A nanobody against ribosomal protein bS6

The surface at issue is the open face of a β-sheet, together with its bordering loops and a C-terminal helix. It belongs to the target, the small ribosomal subunit protein bS6 from Actinomycetota, and the binder is a nanobody of 125 residues.

Target sequence: MKRPYEVVLIIDSALDEETIKSTLDKTTDLVKAQGGLVGRVEKWGRKRFAYELKNRLEGYYAIVELDAEPEVVAELDRVLSITDEVLRHKIIRTPEPSSKQKAAAKSVSESVA

Starting nanobody: QVQLVESGGGSVQAGGSLRLSCAASGKVLEIYAAGWFRQAPGKEREGVAALRAHTGETYYADSVKGRFTVSLDNAKNTVYLQMNSLKPEDTALYYCAAAIFILDEDEELVLERYWGQGTQVTVSA

Modelled complex:
Amino acid sequence: MKRPYEVVLIIDSALDEETIKSTLDKTTDLVKAQGGLVGRVEKWGRKRFAYELKNRLEGYYAIVELDAEPEVVAELDRVLSITDEVLRHKIIRTPEPSSKQKAAAKSVSESVA
Amino acid sequence: QVQLVESGGGSVQAGGSLRLSCAASGKVLEIYAAGWFRQAPGKEREGVAALRAHTGETYYADSVKGRFTVSLDNAKNTVYLQMNSLKPEDTALYYCAAAIFILDEDEELVLERYWGQGTQVTVSA
């Protein structure tokens, strides 16, 4: 019943590194506390927006891979929506490739299509 | 809101090279994943190469491995396909596709998928 997801976070880049890390840790800790599995955490860093978002011209981007039940994802979505440090978030259900294709980059192509 | 514009197609002799470009224009917040697909006459469209921007993971069809390279220039929101050692079998209409984060009318973050119009690649023997 666990399914793979990616959580894209745009965190207020005006915050110091310690606070950004704490925000990421709170996100992953919530998933674990609810019985989910946390995978790769990709810290993409500070990026300027093409247009202003919540009066900011840049944000700190991170992607969290996870495997979780839909109920855990719903709670994560709710919590992130009320977390002031998080400017925006999006939870994406990723494709589950066949076992023969699990290690292959084929799932990357399916993410586009 | 967002358009993908391909360029770089054309005719080349076998063994030659071409570099395809696909520029995402408009209100692009961030490219999540991008790739290239192709369709030859009488055949089904097939995935050629793709990448996931944040992880660096790539995919290549077996028929192009070692000859084609997909890459992304984040600063220019442009996806490339470097095609080397081209064969007549590579002749096809090549399409760019991308999954792109945008802000919708309500300033909500959404992931939308876009396709280019296609660019013709013709490889003569």
């Amino acid at each position: 019943m666990k399914r793979p997801y990616e959580v894209v976070l745009i965190i207020d880049s005006a915050l110091d590194e310690e606070t950004i890390k704490s925000t990421l840790d709170k996100t992953t800790d919530l998933v674990k506390a609810q019985g989910g599995l946390v995978g790769r955490v990709e810290k993409w860093g500070r990026k300027r927006f093409a247009y202003e978002l919540k009066n900011r011209l840049e944000g700190y981007y991170a992607i969290v891979e996870l495997d979780a039940e839909p109920e855990v994802v719903a709670e994560l979505d709710r919590v992130l929506s009320i977390t002031d440090e998080v400017l925006r978030h999006k939870i994406i259900r990723t494709p589950e490739p066949s076992s023969k294709q699990k290690a292959a980059a084929k799932s990357v192509s399916e993410s586009v299509a | 809101q967002v358009q993908l514009v391909e360029s770089g197609g054309g005719s080349v002799q076998a063994g030659g090279s071409l570099r395809l470009s696909c520029a995402a224009s408009g209100k692009v917040l961030e490219i999540y994943a991008a790739g290239w697909f192709r369709q030859a006459p009488g055949k089904e469209r097939e995935g050629v190469a793709a990448l996931r921007a944040h992880t660096g993971e790539t995919y290549y069809a077996d028929s192009v491995k070692g000859r084609f390279t997909v890459s992304l220039d984040n600063a220019k929101n442009t996806v490339y396909l470097q095609m080397n050692s081209l064969k007549p079998e590579d002749t096809a209409l090549y399409y760019c596709a991308a999954a792109i984060f945008i802000l919708d009318e309500d300033e909500e973050l959404v992931l939308e998928r876009y396709w280019g119009q296609g660019t013709q690649v013709t490889v003569s023997a």

All structures here are computed, and each effect comes from comparing predicted interfaces rather than from measurement. Numbering runs sequentially along each chain and follows no antibody scheme. Every substitution is in the nanobody, and each mutant is compared with the parent sequence, the best design up to that point. The starting nanobody has no reliably predicted position on the target.

Carrying R113D in CDR3, the nanobody is predicted to be no different a binder from the parent sequence. The aspartate hydrogen-bonds to S107 and S109 in the target's helix, but the arginine has no dependable contacts for comparison. The substitution is not kept.

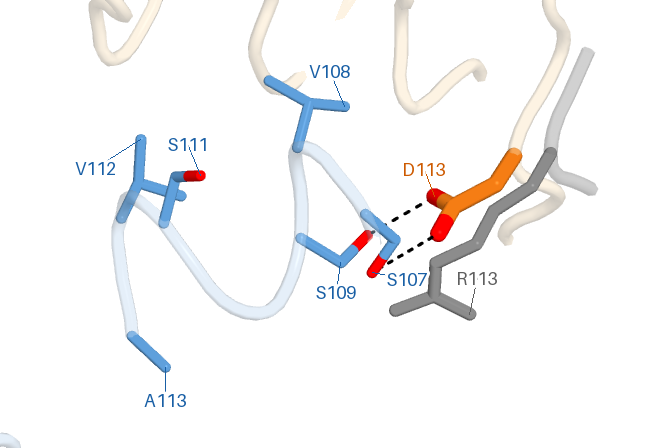
R113D near target S107 and S109, with the old side chain gray, the new one orange and target residues blue. Each close-up shows one of several predicted models, with close polar atoms joined by dashes; the discussion ignores those that don't recur across predictions.

For E30L in CDR1, predicted binding is higher. The nanobody now has a defined position, with L30 resting against target W44, K47 and Y61. Two aromatic rings and the hydrocarbon stem of a lysine plausibly suit leucine better than glutamate, whose charge is costly to bury. E30L joins the parent sequence.

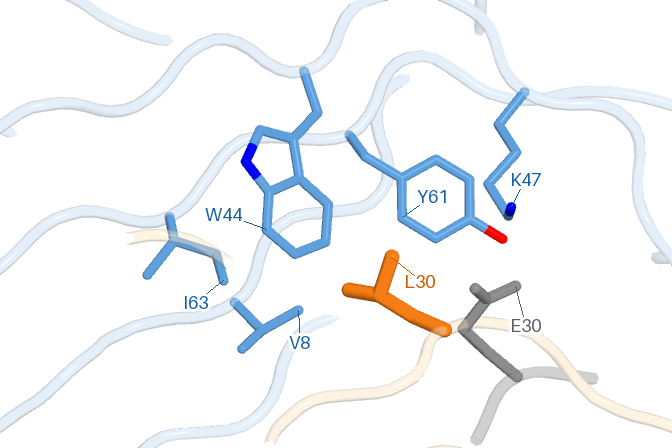
E30L with target W44, K47 and Y61.

The H54D/R113F mutant is expected to bind far less avidly than the parent sequence, and it cannot be placed reliably. In the parent, H54 of CDR2 hydrogen-bonds to target E6 and lies against E42, W44 and I63, while R113 touches target S111. An aspartate between two glutamates may be repelled, although the phenylalanine could share the blame.

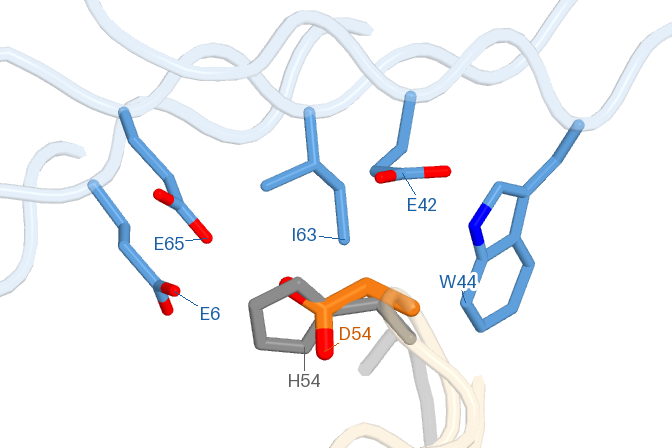
H54D with target E6, E42, W44 and I63.

Relative to the parent sequence, E112R/R113D is predicted to bind about the same. CDR3 position 112 makes no lasting contact with either charge, and position 113 trades its contact with target S111 for hydrogen bonds to S107 and S109. The backbone of binder L29 gains a hydrogen bond to target Y61, and binder Y59 moves from target A105 to K102. These exchanges bring no net gain, and the parent stands.

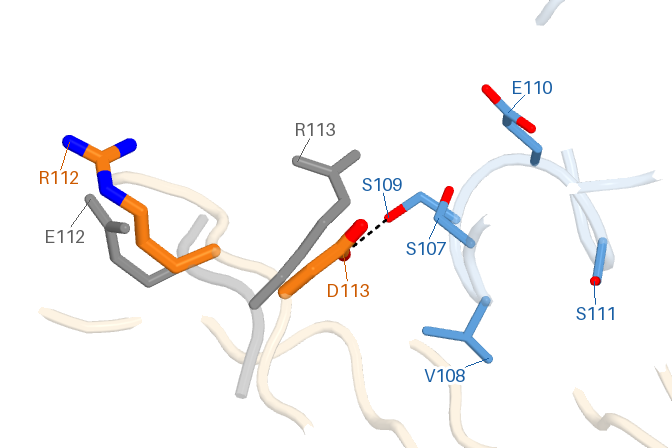
E112R and R113D beside target S107, S109 and S111.

With I31V and E107T, the nanobody is expected to be about as strong a binder as the parent sequence. CDR1 position 31 loses only a glancing contact with target W44. In CDR3, threonine replaces the salt bridge to target R88 with a hydrogen bond and preserves the backbone hydrogen bond to the same residue. Binder A33 and E57 also reach target S111 and V108, respectively. Neither substitution is kept.

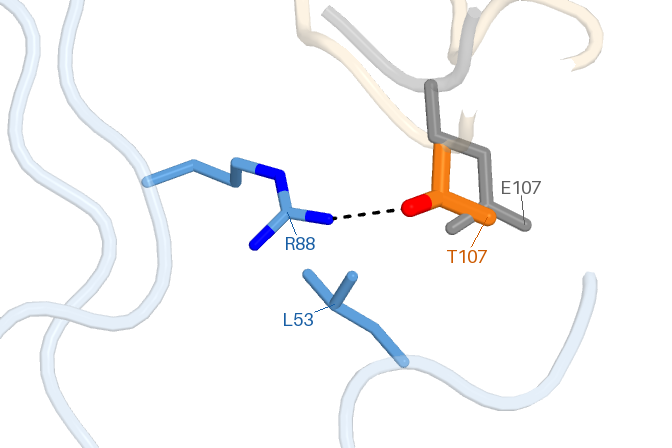
E107T with target L53 and R88.

For L30I/R52Y, predicted binding is steady. Isoleucine keeps the contact with target Y61 and exchanges W44 and K47 for I10, so it remains in nonpolar company. In CDR2, position 52 gives up a salt bridge to target E6 and merely grazes S107, while binder T55 gains a contact with target E42. The salt bridge seems dispensable in this setting, and the parent is unchanged.

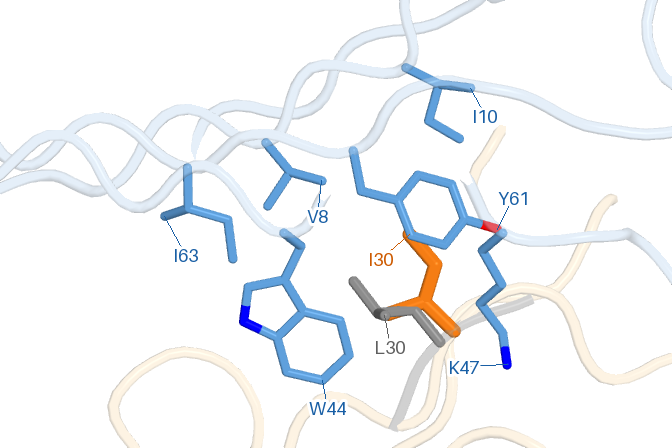
L30I with target I10, W44, K47 and Y61.

The A50W/R52D mutant is expected to bind far less avidly than the parent sequence, and no dependable complex emerges. Binder A50 sits just within reach of target A104 and A105, where tryptophan may be too large. Aspartate at 52 would put a negative charge where arginine pairs with target E6. Since tyrosine was tolerated there, crowding or repulsion is a likelier cause than loss of the salt bridge alone.

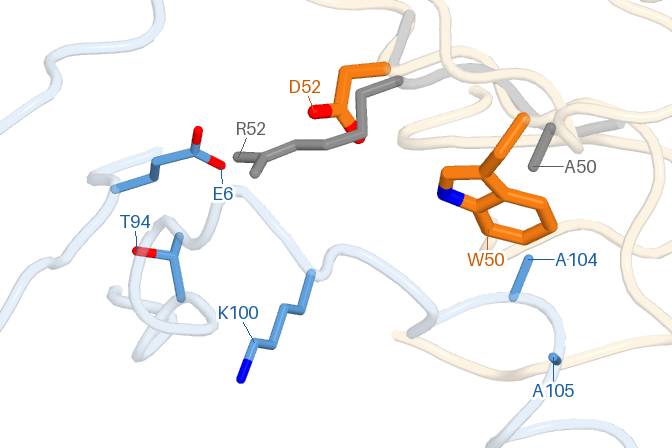
A50W and R52D with target E6, A104 and A105.

Relative to the parent sequence, I102E/L103Y is predicted to bind worse, and its position becomes uncertain. In the parent's CDR3, I102 brushes target Y51, while L103 lies against target Y51 and L53 and makes a backbone hydrogen bond to Y51. Either a new charge or a larger ring could disturb this nonpolar contact.

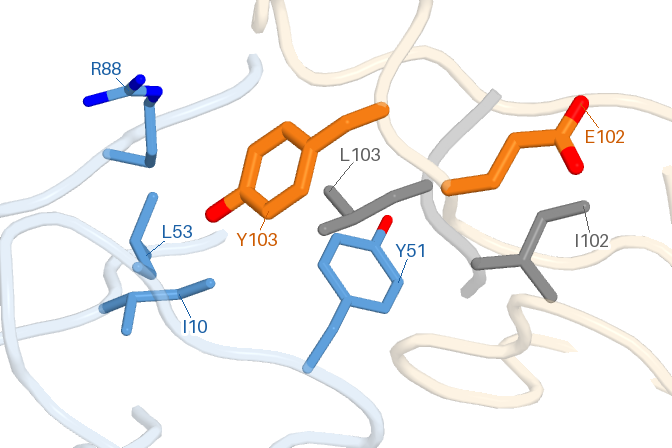
I102E and L103Y with target Y51 and L53.

Carrying F101E and R113D, the nanobody is modelled as a far weaker binder than the parent sequence, with no settled position. F101 in CDR3 covers target V8, I92 and the stem of K90, and R113 touches target S111. Because R113D made little difference in earlier mutants, suspicion falls on the glutamate, which brings a charge onto a largely hydrophobic part of the sheet.

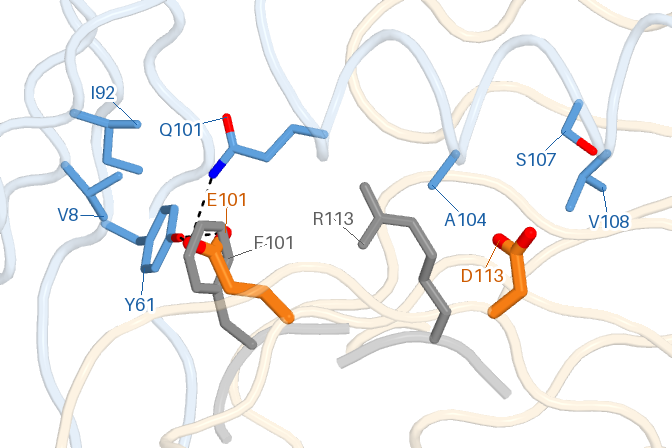
F101E and R113D with target V8, I92 and S107.

For A99K/F101L, predicted binding is higher. Alanine at CDR3 position 99 has no lasting contact, whereas lysine reaches target V112 and hydrogen-bonds to the backbone of A113, the last residue of the target. Leucine at 101 keeps target V8 and K90 but releases I92.

The nanobody also shifts. Its L29 meets target Y51 and gains a backbone hydrogen bond to Y61, its L30 leaves target K47, and its Y59 moves from target A105 to S111. The gain cannot be assigned to one substitution, and both enter the parent sequence.

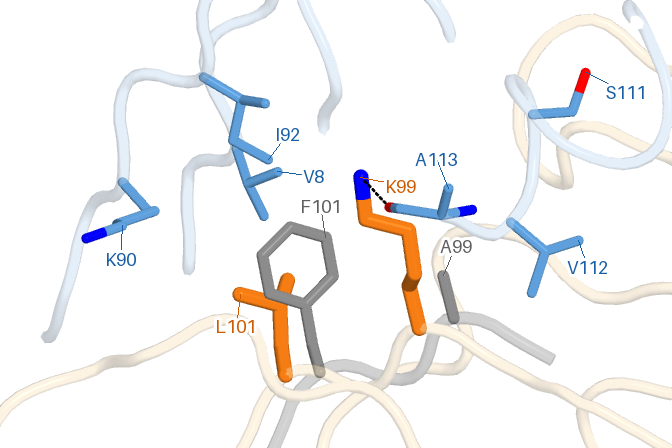
A99K and F101L with target V8, K90, V112 and A113.

The E107G mutant is expected to bind much as the parent sequence does. The salt bridge to target R88 disappears, but the backbone hydrogen bond to R88 survives. As with threonine, the result suggests that the main chain matters more here than the charge. The parent keeps its glutamate.

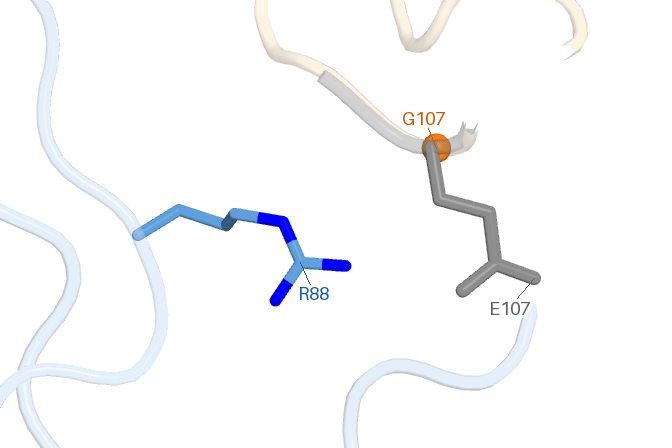
E107G beside target R88.

Relative to the parent sequence, H54I is predicted to bind about the same. Isoleucine still lies against target W44 and I63, although it loses histidine's hydrogen bond to E6 and contact with E42, and binder A53 parts from target W44. Covering the nonpolar residues appears to be enough at this position. Histidine stays.

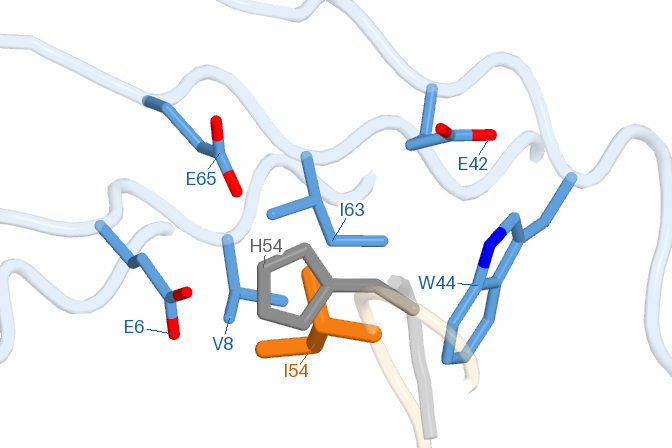
H54I with target E6, E42, W44 and I63.

With Y32L and L101Y, the nanobody is modelled as a weaker binder than the parent sequence. Y32 in CDR1 hydrogen-bonds to target E6 and touches I92, whereas leucine only skims E6, W44 and I63. Tyrosine at 101 keeps target V8 and trades K90 for I92. Binder L30 regains target K47, but binder H54 loses target E6 and binder L109 loses target H89. The interface seems to loosen in several places, and either substitution could be responsible.

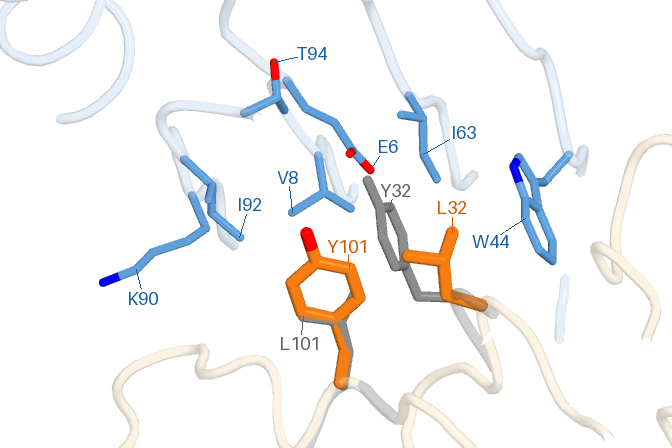
Y32L and L101Y with target E6, V8, K90 and I92.

For I31L/Y32V, predicted binding is far higher. L31 makes only a faint contact with target W44, where isoleucine had no lasting one. V32 abandons tyrosine's contacts with target E6 and I92 and settles against W44 and I63. Nearby, binder L30 adds target I63, and binder L29 lies against target L57 and Y61, giving up Y51 and its backbone hydrogen bond. Framework residue F37 of the binder loses target V112.

A compact valine may let CDR1 sit more closely on the hydrophobic patch, which leucine at 32 only skimmed. The two mutants differ at other positions too, so this remains an inference. Both substitutions pass into the parent sequence.

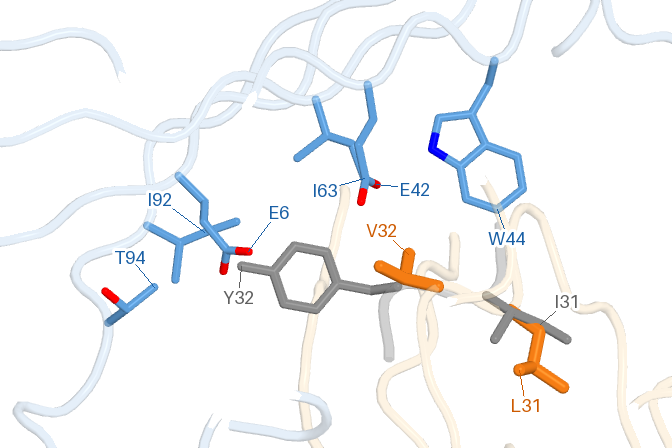
I31L and Y32V with target E6, W44, I63 and I92.

The L30F/R113E mutant is expected to bind far less avidly than the parent sequence, and it has no reliable placement. Binder L30 now nestles among target W44, Y61 and I63, and R113 touches target V112. Position 30 has accepted leucine and isoleucine, so a rigid ring may be too bulky, but a contribution from the charge reversal cannot be excluded.

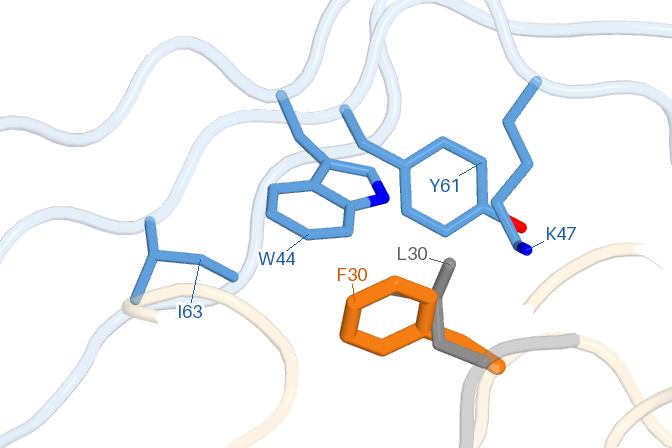
L30F with target W44, Y61 and I63.

Relative to the parent sequence, K99A/L111V is predicted to bind far worse, again without a dependable complex. In this parent, K99 forms a salt bridge with target E6 as well as its hydrogen bond to the backbone of A113, and L111 of CDR3 rests on target I92. Alanine can make neither polar interaction, and valine may fall short of I92. Earlier parents managed with alanine at 99, so any reliance on lysine would belong to the present arrangement.

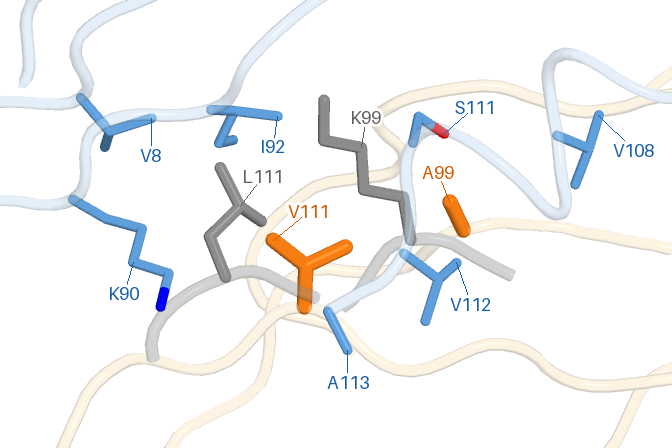
K99A and L111V with target V8, I92, V112 and A113.

Carrying E107L and L111G, the nanobody is predicted to be a far weaker binder than the parent sequence. Leucine at 107 keeps the backbone hydrogen bond to target R88 but forfeits salt bridges to R56 and R88, and glycine at 111 scarcely reaches target I92. Binder L29, L30 and Y59 also lose target L57, I63 and V108, respectively. The earlier tolerance at 107 points toward the loss of L111, although the bridge to R56 was absent in those comparisons.

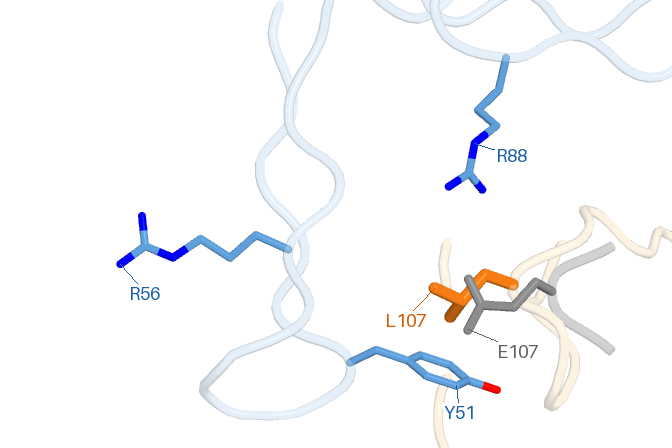
E107L with target Y51, R56 and R88.

For L31P/K99L, predicted binding is far lower, and the nanobody's position is unresolved. L31 has little contact with target W44 to lose, but proline restricts the backbone and could distort CDR1 between L30 and V32. Leucine at 99 cannot reproduce lysine's bonds to target E6 and A113. Either change could account for the result.

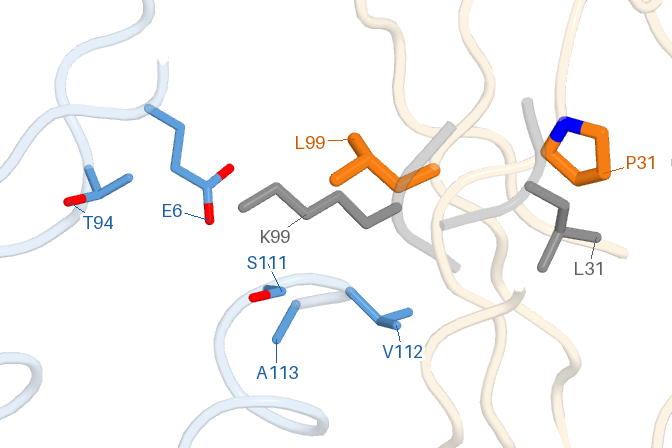
L31P and K99L with target E6, V112 and A113.

The best design overall carries E30L, I31L, Y32V, A99K and F101L. It has a confidently modelled interface and is predicted to bind far better than the starting nanobody.

Final sequence: QVQLVESGGGSVQAGGSLRLSCAASGKVLLLVAAGWFRQAPGKEREGVAALRAHTGETYYADSVKGRFTVSLDNAKNTVYLQMNSLKPEDTALYYCAAKILILDEDEELVLERYWGQGTQVTVSA

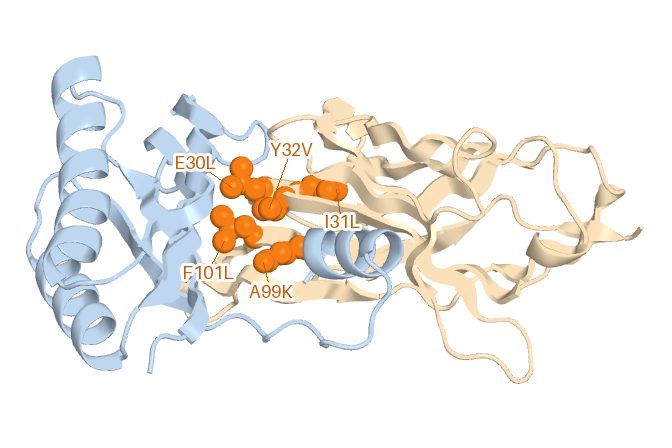
The final complex, with the target pale blue, the nanobody pale orange and side chains that differ from the start as orange spheres.

The predictions favor a binder that covers the target's sheet with small or medium aliphatic side chains. In CDR1, L29, L30 and V32 share the patch formed by target W44, F49, L57, Y61 and I63, with binder H54, or possibly isoleucine, beside W44. In CDR3, L101, L103, L109 and L111 extend this cover across target V8, I10, L57 and I92 and the stems of R88 and K90.

Around that core, the favored design matches charges. Binder K99 pairs with target E6 and reaches A113, R52 pairs with target E42 and E65, and E107 and E108 meet the basic residues R56, R88 and K90 of the target. Binder F37, A50 and Y59 meet the target's helix around V108. Positions 52 and 107 accepted uncharged residues in earlier parents, so their salt bridges appear secondary.

The predictions argue against acidic residues at binder positions 30, 52, 54 and 101, large rings at 30, 50 and 103, proline at 31, a shorter side chain at 111 and removal of the lysine at 99. Most of these warnings come from double mutants and are correspondingly tentative.